# Side-chain substitutions in an antibody against a carbohydrate-binding module

The target is a carbohydrate binding module family 25 domain-containing protein from Halobacteroidaceae: MDDAKIEVKPTPITAGEKVTISYNGILAESGAEKVYLHAGIGFNDEWRDVTSIQMKKEDAEKWQAQLKVNTTDRFNFCFKDSAENWDNNQGSNWSFEVHDGQQYN

The starting binder is an antibody Fv: VH: QVQLVQSGAEVKKPGSSVKVSCKASGYTLSRYSISWVRQAPGQGLEWMGRILLYISMTNYAQKFQGRVTITADKSTSTAYMELSSLRSEDTAVYYCARIFTVTPKSQSYDYWGQGTTVTVSS VL: QSVLTQPPSASGTPGQRVTISCSGSSSLIGQSSVNWYQQLPGTAPKLLIYDNNKRARGVPDRFSGSKSGTSASLAISGLQSEDEADYYCAAFDFDLSVWVFGGGIKLTVL

This is the structural model for those sequences.
């Protein structure tokens, strides 16, 4: 089992700082012409502000998106291509905490 | 009580710009995105664009690309739409609307501003 | 380009059930939920139905929505004179990152 369908760098995600999301899951392995990061915020079963962000192809099976997440709500995502196919992590999606930029001493 | 309250009506000359405000209350502006939709007299609804605050993205309809700028100010809970190089065809009621979603495949506008009439005439 | 198509008008009498249609492509309606807006004369649009068939807060039970294939429908049972309005279907095109509104349908209550 390939446990690394995605990579999120850095983790944890810090609000307002750049994060890179890499994808090499089934859509990429199947040679998708375009891959989109499909994202929203809030509870993983109740997304807000859903959008699709076109990812940049880095090689034959690797796609990346770079963004800043400007909220401390959870950041949720899955992937889709331009042919109506989806990779939603077998229904679980991917969901990450977003931390504020304040370091507590 | 979620409310979106827009700035007042404007009369503009062709070639000028207009900036419409949309003040949000009853919720945290940064947690929801705003779209702008206009309606020319006797016409249907026309989407202009949106700002996604949590990722600082804007999307504009192709028709308005290069003329429209959508921004937001979190400290005043206010979104703005600026349309430049105005023409008589830009005479319309301009609405802001809050984007609401429940699932990854669902988006809707659950609250709308009252509308701002912009009249472009010489 | 993504398009949602609605008939330009419909009519009914009080108490009747009317159905308003909306059609689009599989890439639009197949990938995105359809929502419906009511616009009374001189007012802002109001959300009626979201996520294909869910009523927005405060919307009477006589409004219902459905989607099948590339077609969506808004049904109004027990038609009332206050239902005379323009009705728009809408969906988000996740491929193009644009909102799509139908052309609107004027419902007349006779």
């Amino acid at each position: 089992m390939d446990d690394a369908k995605i990579e999120v760098k850095p983790t944890p995600i810090t609000a307002g700082e750049k994060v890179t999301i890499s994808y090499n899951g089934i859509l990429a392995e199947s040679g998708a012409e375009k891959v989109y990061l499909h994202a929203g915020i809030g509870f993983n079963d109740e997304w807000r502000d859903v959008t699709s962000i076109q990812m940049k192809k880095e090689d034959a099976e690797k796609w990346q998106a770079q963004l800043k997440v400007n909220t401390t709500d959870r950041f949720n995502f899955c992937f889709k291509d331009s042919a109506e196919n989806w990779d939603n992590n077998q229904g679980s999606n991917w969901s990450f905490e977003v931390h504020d930029g304040q370091q507590y001493n | 009580q979620v409310q979106l309250v827009q700035s007042g009506a404007e009369v503009k000359k062709p070639g000028s710009s207009v900036k419409v405000s949309c003040k949000a209350s009853g919720y945290t502006l940064s947690r929801y995105s705003i779209s702008w939709v206009r309606q020319a007299p006797g016409q249907g609804l026309e989407w202009m664009g949106r700002i996604l605050l949590y990722i600082s993205m804007t999307n504009y309809a192709q028709k308005f690309q290069g003329r429209v700028t959508i921004t937001a100010d979190k400290s005043t809970s206010t979104a703005y739409m600026e349309l430049s190089s105005l023409r008589s065809e830009d005479t319309a009621v301009y609405y802001c609307a809050r984007i609401f979603t429940v699932t990854p495949k669902s988006q809707s506008y659950d609250y709308w501003g009252q509308g701002t009439t912009v009249t472009v005439s010489s | 380009q993504s398009v949602l198509t609605q008939p330009p008008s419909a009519s009914g009498t009080p108490g009747q059930r009317v159905t308003i249609s909306c059609s689009g492509s599989s890439s639009l309606i197949g990938q995105s939920s359809v929502n419906w807006y009511q616009q009374l004369p001189g007012t802002a649009p109001k959300l009626l139905i979201y996520d294909n068939n869910k009523r927005a807060r405060g919307v009477p039970d006589r409004f219902s929505g459905s989607k099948s294939g590339t077609s969506a429908s808004l049904a109004i049972s027990g038609l009332q004179s206050e239902d005379e309005a323009d009705y728009y279907c809408a969906a988000f095109d996740f491929d193009l990152s644009v909102w799509v509104f139908g052309g609107g349908i004027k419902l007349t209550v006779l």

HC and LC mark the binder's heavy and light chains, each numbered sequentially. The site centres on target residues W47 to S52. HC loops also reach the target's N70 to F75, while LC loops meet its H38, K80 and E84.

All structures and binding outcomes here are computed, not measured. Each mutant is compared with the template, the best design so far.

## HC Y54→I

HC Y54, in CDR-H2, rests against target I41, D49, T71 and F75 and hydrogen-bonds to the backbone of A39, D49 and N70. With isoleucine, the mutant is predicted to bind worse. No reliable pose emerges, but isoleucine probably cannot replace the ring's broad surface or its hydroxyl.

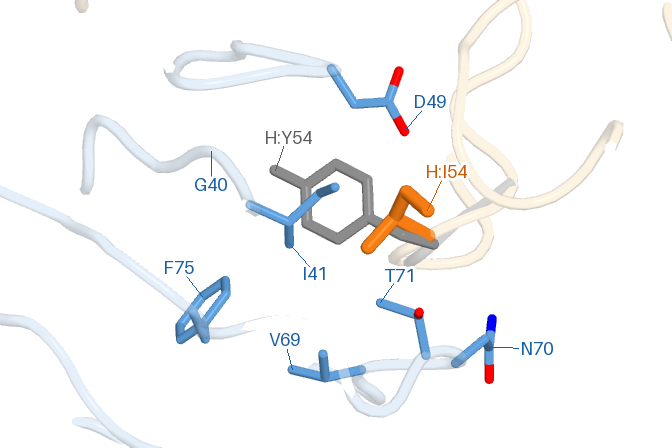
HC Y54→I, with the old side chain gray, the new one orange, and target residues including I41, D49 and F75 blue. Dashes in these pictures mark polar contacts in a single prediction; some don't hold up in repeat predictions, and the text doesn't count them.

## HC R31→H

In CDR-H1, HC R31 forms a salt bridge with target D73 and a backbone hydrogen bond with the like-charged R48. Histidine is expected to hurt. Its placement is uncertain, though a shorter, mostly neutral side chain would plausibly lose the salt bridge.

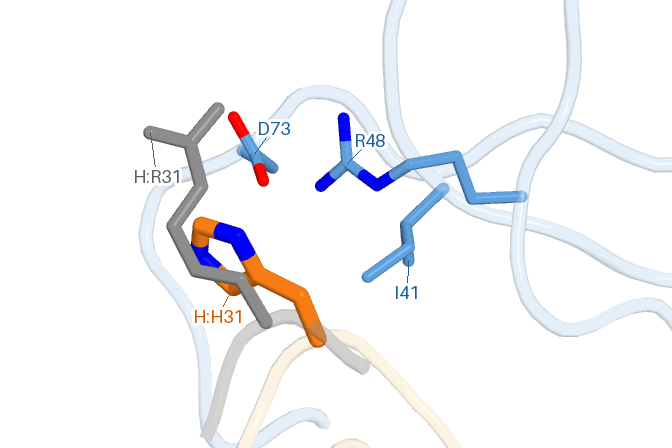
HC R31→H beside target I41, R48 and D73.

## LC F94→S

LC F94, in CDR-L3, lies against target H38 and V50, and its backbone bonds to K80. The serine mutant is inferior by the score. Its contacts are unresolved, but lost nonpolar packing is a likely cause.

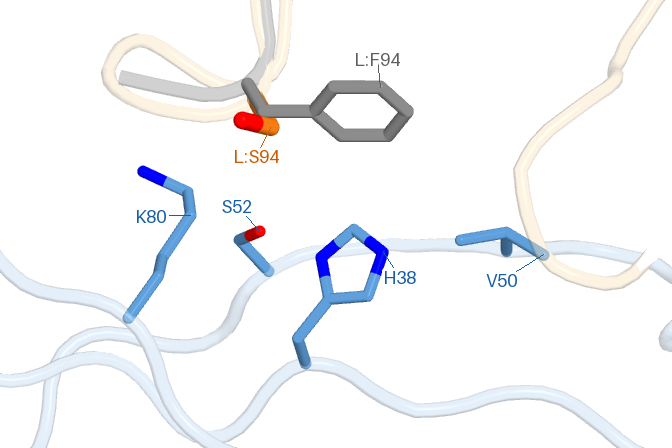
LC F94→S laid onto the template's pose, near target H38, V50 and K80.

## HC V102→W

HC V102, in CDR-H3, only grazes target D45, E46 and W47. Tryptophan here is predicted to bind worse. Without a dependable pose, one can only suspect that the bulky ring crowds the target or distorts the loop.

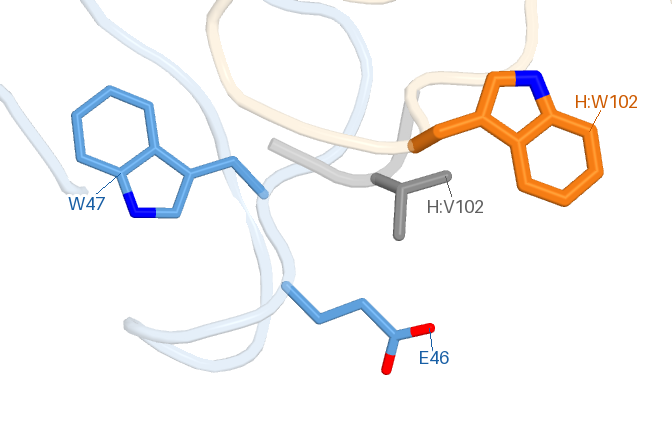
HC V102→W next to target E46 and W47.

## LC F94→G

Glycine removes the LC F94 side chain that covers target H38 and V50. The modelled interface deteriorates, and the geometry is unclear. As with serine, the missing ring is the simplest explanation, and glycine may also loosen the loop.

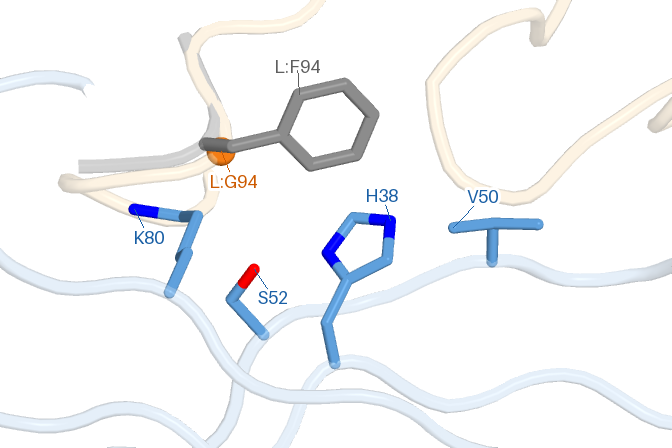
LC F94→G overlaid on the template's pose, with target H38, V50 and S52.

## HC T101→L

HC T101, in CDR-H3, nestles against target W47, R48 and V50 and hydrogen-bonds to the D49 backbone. Leucine is expected to hurt. It cannot be placed reliably, but a larger side chain without a hydroxyl may fit poorly so close to polar backbone.

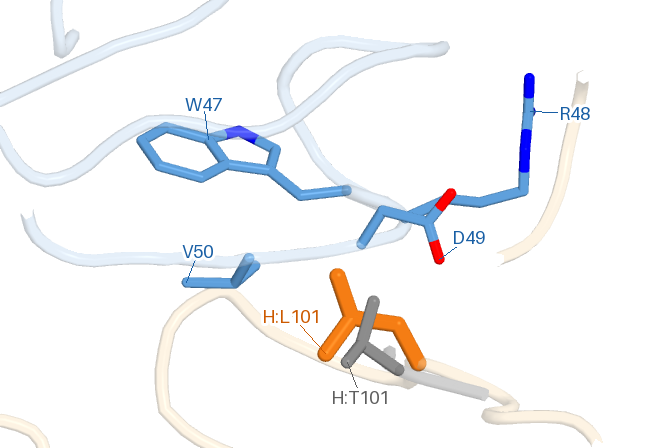
HC T101→L along target W47 to V50.

## LC Q31→R

LC Q31, in CDR-L1, touches target E84. The arginine mutant is predicted to bind worse. No trustworthy pose explains why, so a nearby opposite charge is no guarantee of a gain.

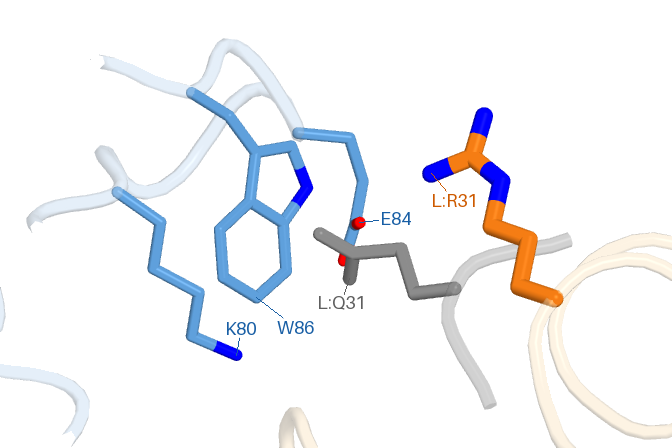
LC Q31→R near target K80, E84 and W86.

## HC T101→S

Serine trims a methyl group from HC T101, which contacts target W47 through V50. The modelled interface improves, and this mutant becomes the template. Serine retains contact with R48 but loses the other packing and the D49 hydrogen bond. Those losses do not explain a gain, though leucine's result suggests that space is tight.

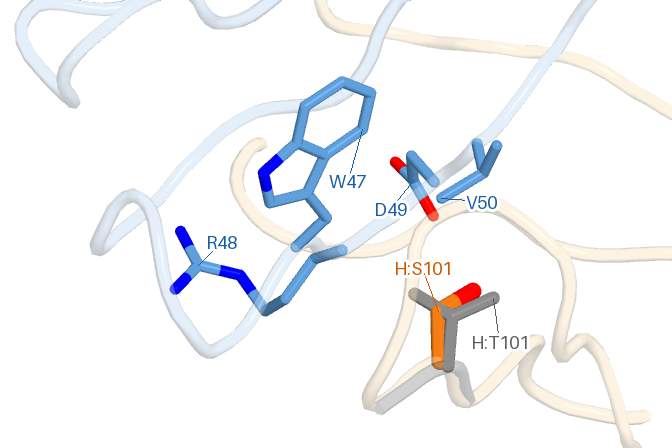
HC T101→S with target W47, R48, D49 and V50.

## HC S33→T + LC D95→Y

HC S33, in CDR-H1, hydrogen-bonds to target D49 through backbone and side chain, while LC D95, in CDR-L3, forms a salt bridge with target K80. Together, the substitutions are inferior by the score.

Threonine keeps the D49 bonds. Tyrosine trades the salt bridge for packing against target Y36, K80 and S82 and a bond to the D81 backbone. Nearby, HC L52 loses contact with D49. Either substitution could be responsible.

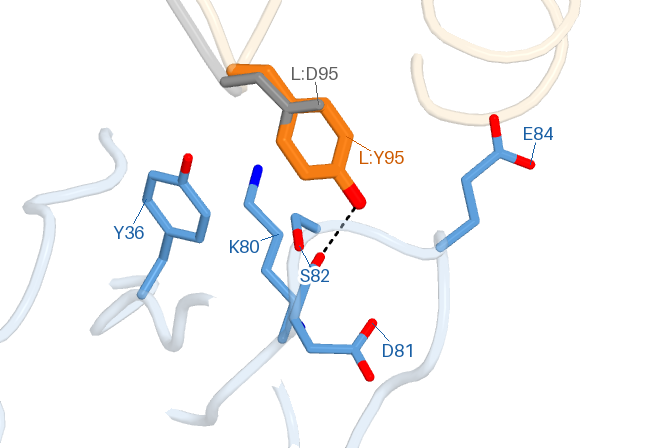
LC D95→Y among target Y36, K80, D81 and S82.

## LC Q31→H + LC F94→I

LC Q31 meets target E84, and LC F94 now covers target H38, V50 and T51. This mutant is predicted to bind far worse and yields no credible pose. Both positions have resisted other replacements, so both may contribute.

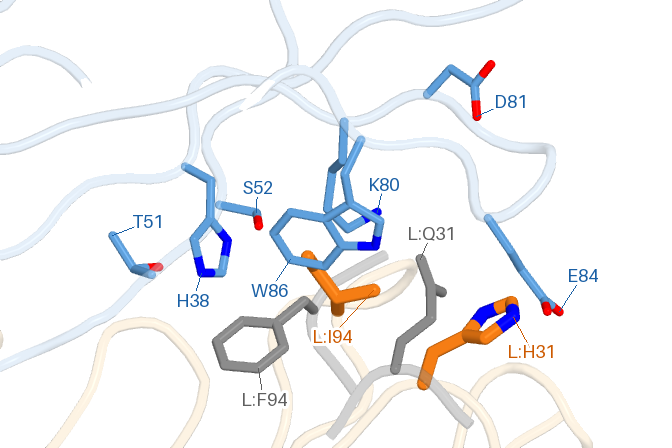
LC Q31→H + LC F94→I laid onto the template's pose, near target H38, T51 and E84.

## HC I99→R

HC I99, in CDR-H3, makes only glancing contact with target D49. Arginine is expected to hurt badly. Its contacts are unknown, but a long, charged side chain at the loop's base might disturb the packing that shapes CDR-H3.

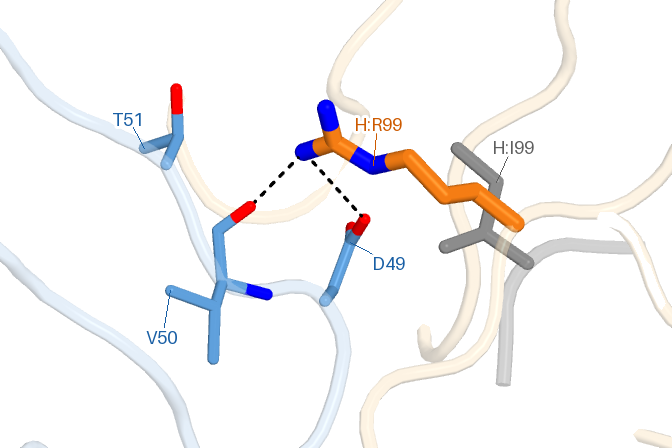
HC I99→R beside target D49, V50 and T51.

## LC S97→N

LC S97, in CDR-L3, hydrogen-bonds to the backbone of target S52. The asparagine mutant is superior by the score and becomes the template. Its longer amide keeps that bond and also bonds to target T51, which plausibly explains the gain. LC F94 meanwhile exchanges its T51 contact for a backbone bond to S52.

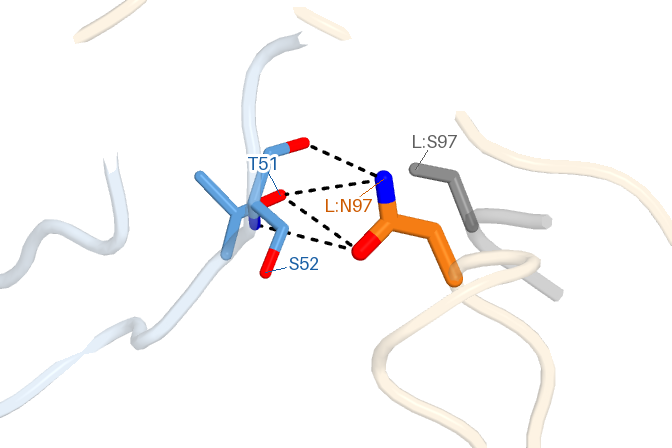
LC S97→N with target T51 and S52.

## HC Y109→L

HC Y109, in CDR-H3, has no lasting contact with the target. Leucine is expected to help and is carried forward. It makes no steady contact either, so any benefit is presumably indirect, perhaps through loop shape.

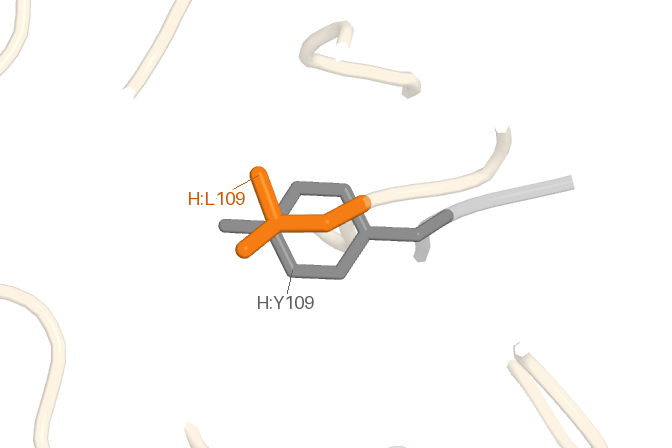
HC Y109→L, with no target residue close enough to draw.

## HC S33→G + HC T103→Y

HC S33 bonds to target D49, while HC T103, in CDR-H3, just brushes target W47 and V50. With both replaced, the modelled interface improves, and both substitutions join the template.

Glycine keeps only the backbone bond to D49. Tyrosine settles against target W47, C78 and N93 and hydrogen-bonds to N93. HC K105 gains a salt bridge to target E84, which loses its bonds to LC S26 and S27. The added aromatic packing is an appealing explanation, but neither substitution is tested alone.

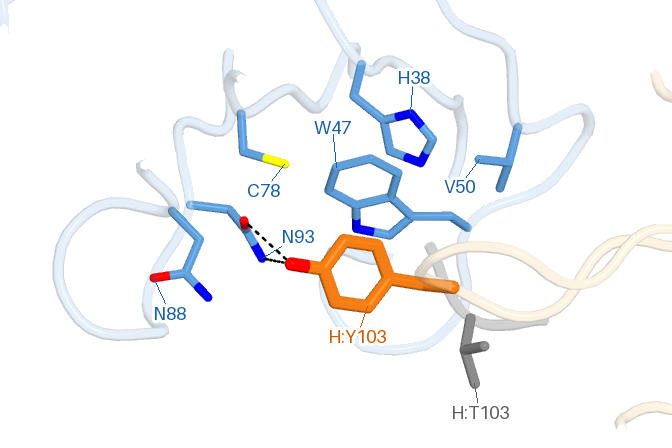
HC T103→Y among target W47, C78 and N93.

## HC L52→D

HC L52, in CDR-H2, leans on target D49 and T51. With aspartate, predicted binding is about the same, so the template stays. Aspartate keeps these contacts but brings a negative charge near D49. A new salt bridge from HC R50 to D49 may offset that repulsion as neighbouring hydrogen bonds rearrange.

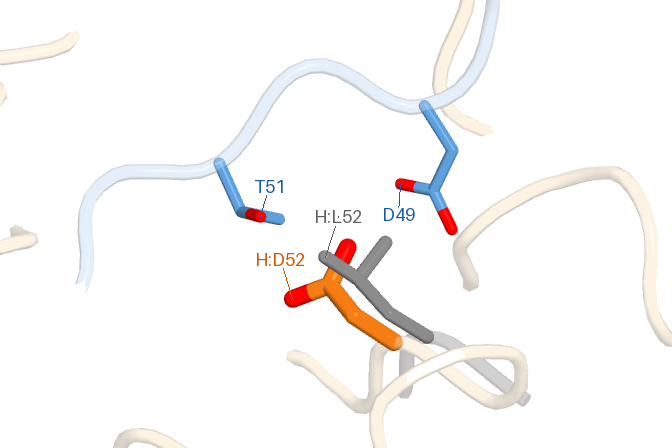
HC L52→D next to target D49 and T51.

## LC D95→N

LC D95 now touches target Y36 and pairs with K80, close to the negative E84. The asparagine mutant is level by the score and is not kept. It hydrogen-bonds to K80, and relief from E84 repulsion may balance the lost salt bridge.

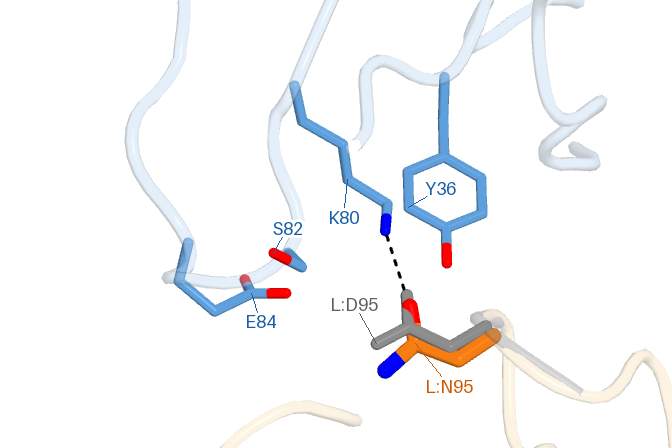
LC D95→N near target Y36, K80 and E84.

## HC Q107→Y

HC Q107, in CDR-H3, hydrogen-bonds to the backbone of target V50. Tyrosine is predicted to bind worse. The ring merely skims V50, which suggests that its bulk cannot make up for a well-placed amide.

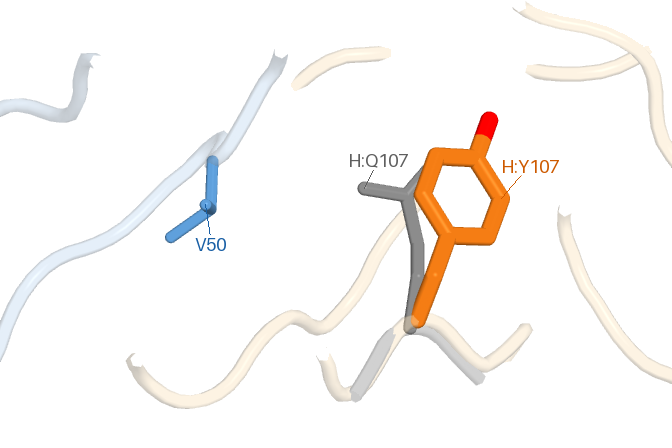
HC Q107→Y beside target V50.

## HC S101→Y

In the current template, HC S101 sits against target D49 and V50 and bonds to the V50 backbone. With tyrosine, the modelled interface deteriorates sharply. The new residue contacts target W47 and V50 and bonds to H38, but HC K105 loses its E84 salt bridge and W86 contact. As with leucine, size is the likely problem, here apparently displacing the loop.

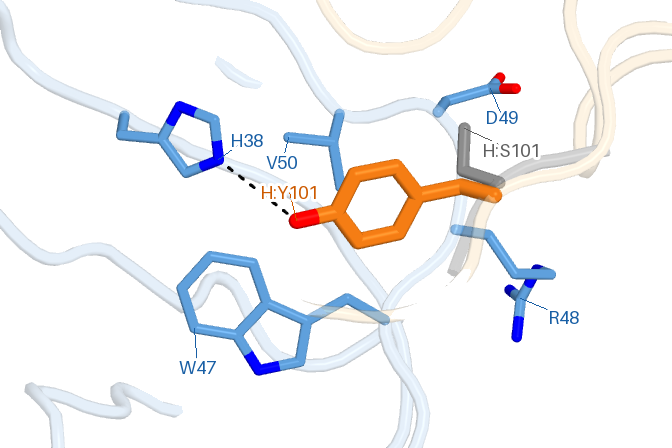
HC S101→Y with target H38 and W47 to V50.

## The final design

The best design carries HC S33→G + HC T101→S + HC T103→Y + HC Y109→L + LC S97→N. It is predicted to bind far better than the start, with a confidently modelled interface.

Its sequence is: VH: QVQLVQSGAEVKKPGSSVKVSCKASGYTLSRYGISWVRQAPGQGLEWMGRILLYISMTNYAQKFQGRVTITADKSTSTAYMELSSLRSEDTAVYYCARIFSVYPKSQSLDYWGQGTTVTVSS VL: QSVLTQPPSASGTPGQRVTISCSGSSSLIGQSSVNWYQQLPGTAPKLLIYDNNKRARGVPDRFSGSKSGTSASLAISGLQSEDEADYYCAAFDFDLNVWVFGGGIKLTVL

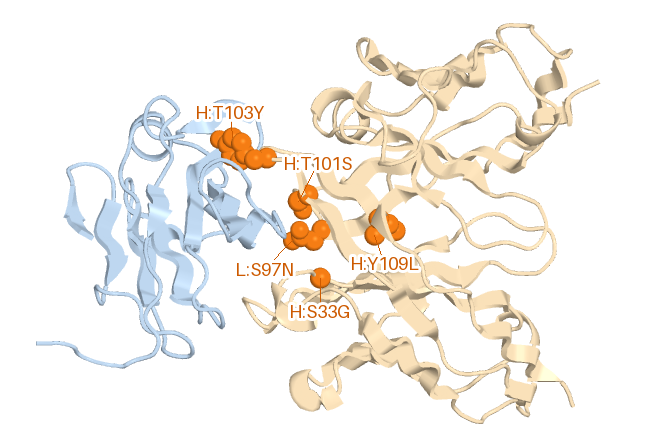
The final complex, with the target pale blue, the binder pale orange and side chains that differ from the start as orange spheres.

## What this target wants

The predictions favor a binder that follows target W47 to S52 closely with hydrogen bonds. That means a small serine at HC 101, amides at HC 107 and LC 97, and a backbone bond from HC 33 to target D49.

Around this polar core, they favor aromatic rings: HC Y54 against target I41 and F75, and LC F94 against target H38 and V50. HC Y103 fits this pattern, though it is supported only together with HC G33. Arginine is preferred to histidine at HC 31, facing target D73, and leucine to tyrosine at HC 109, away from the target. HC 52 tolerates aspartate, and LC 95 tolerates asparagine.

The predictions argue against bulk at HC 101, 102 and 107, and against removing the rings at HC 54 or LC 94. They also disfavor arginine at HC 99 or LC 31, even though each has an acidic target residue nearby.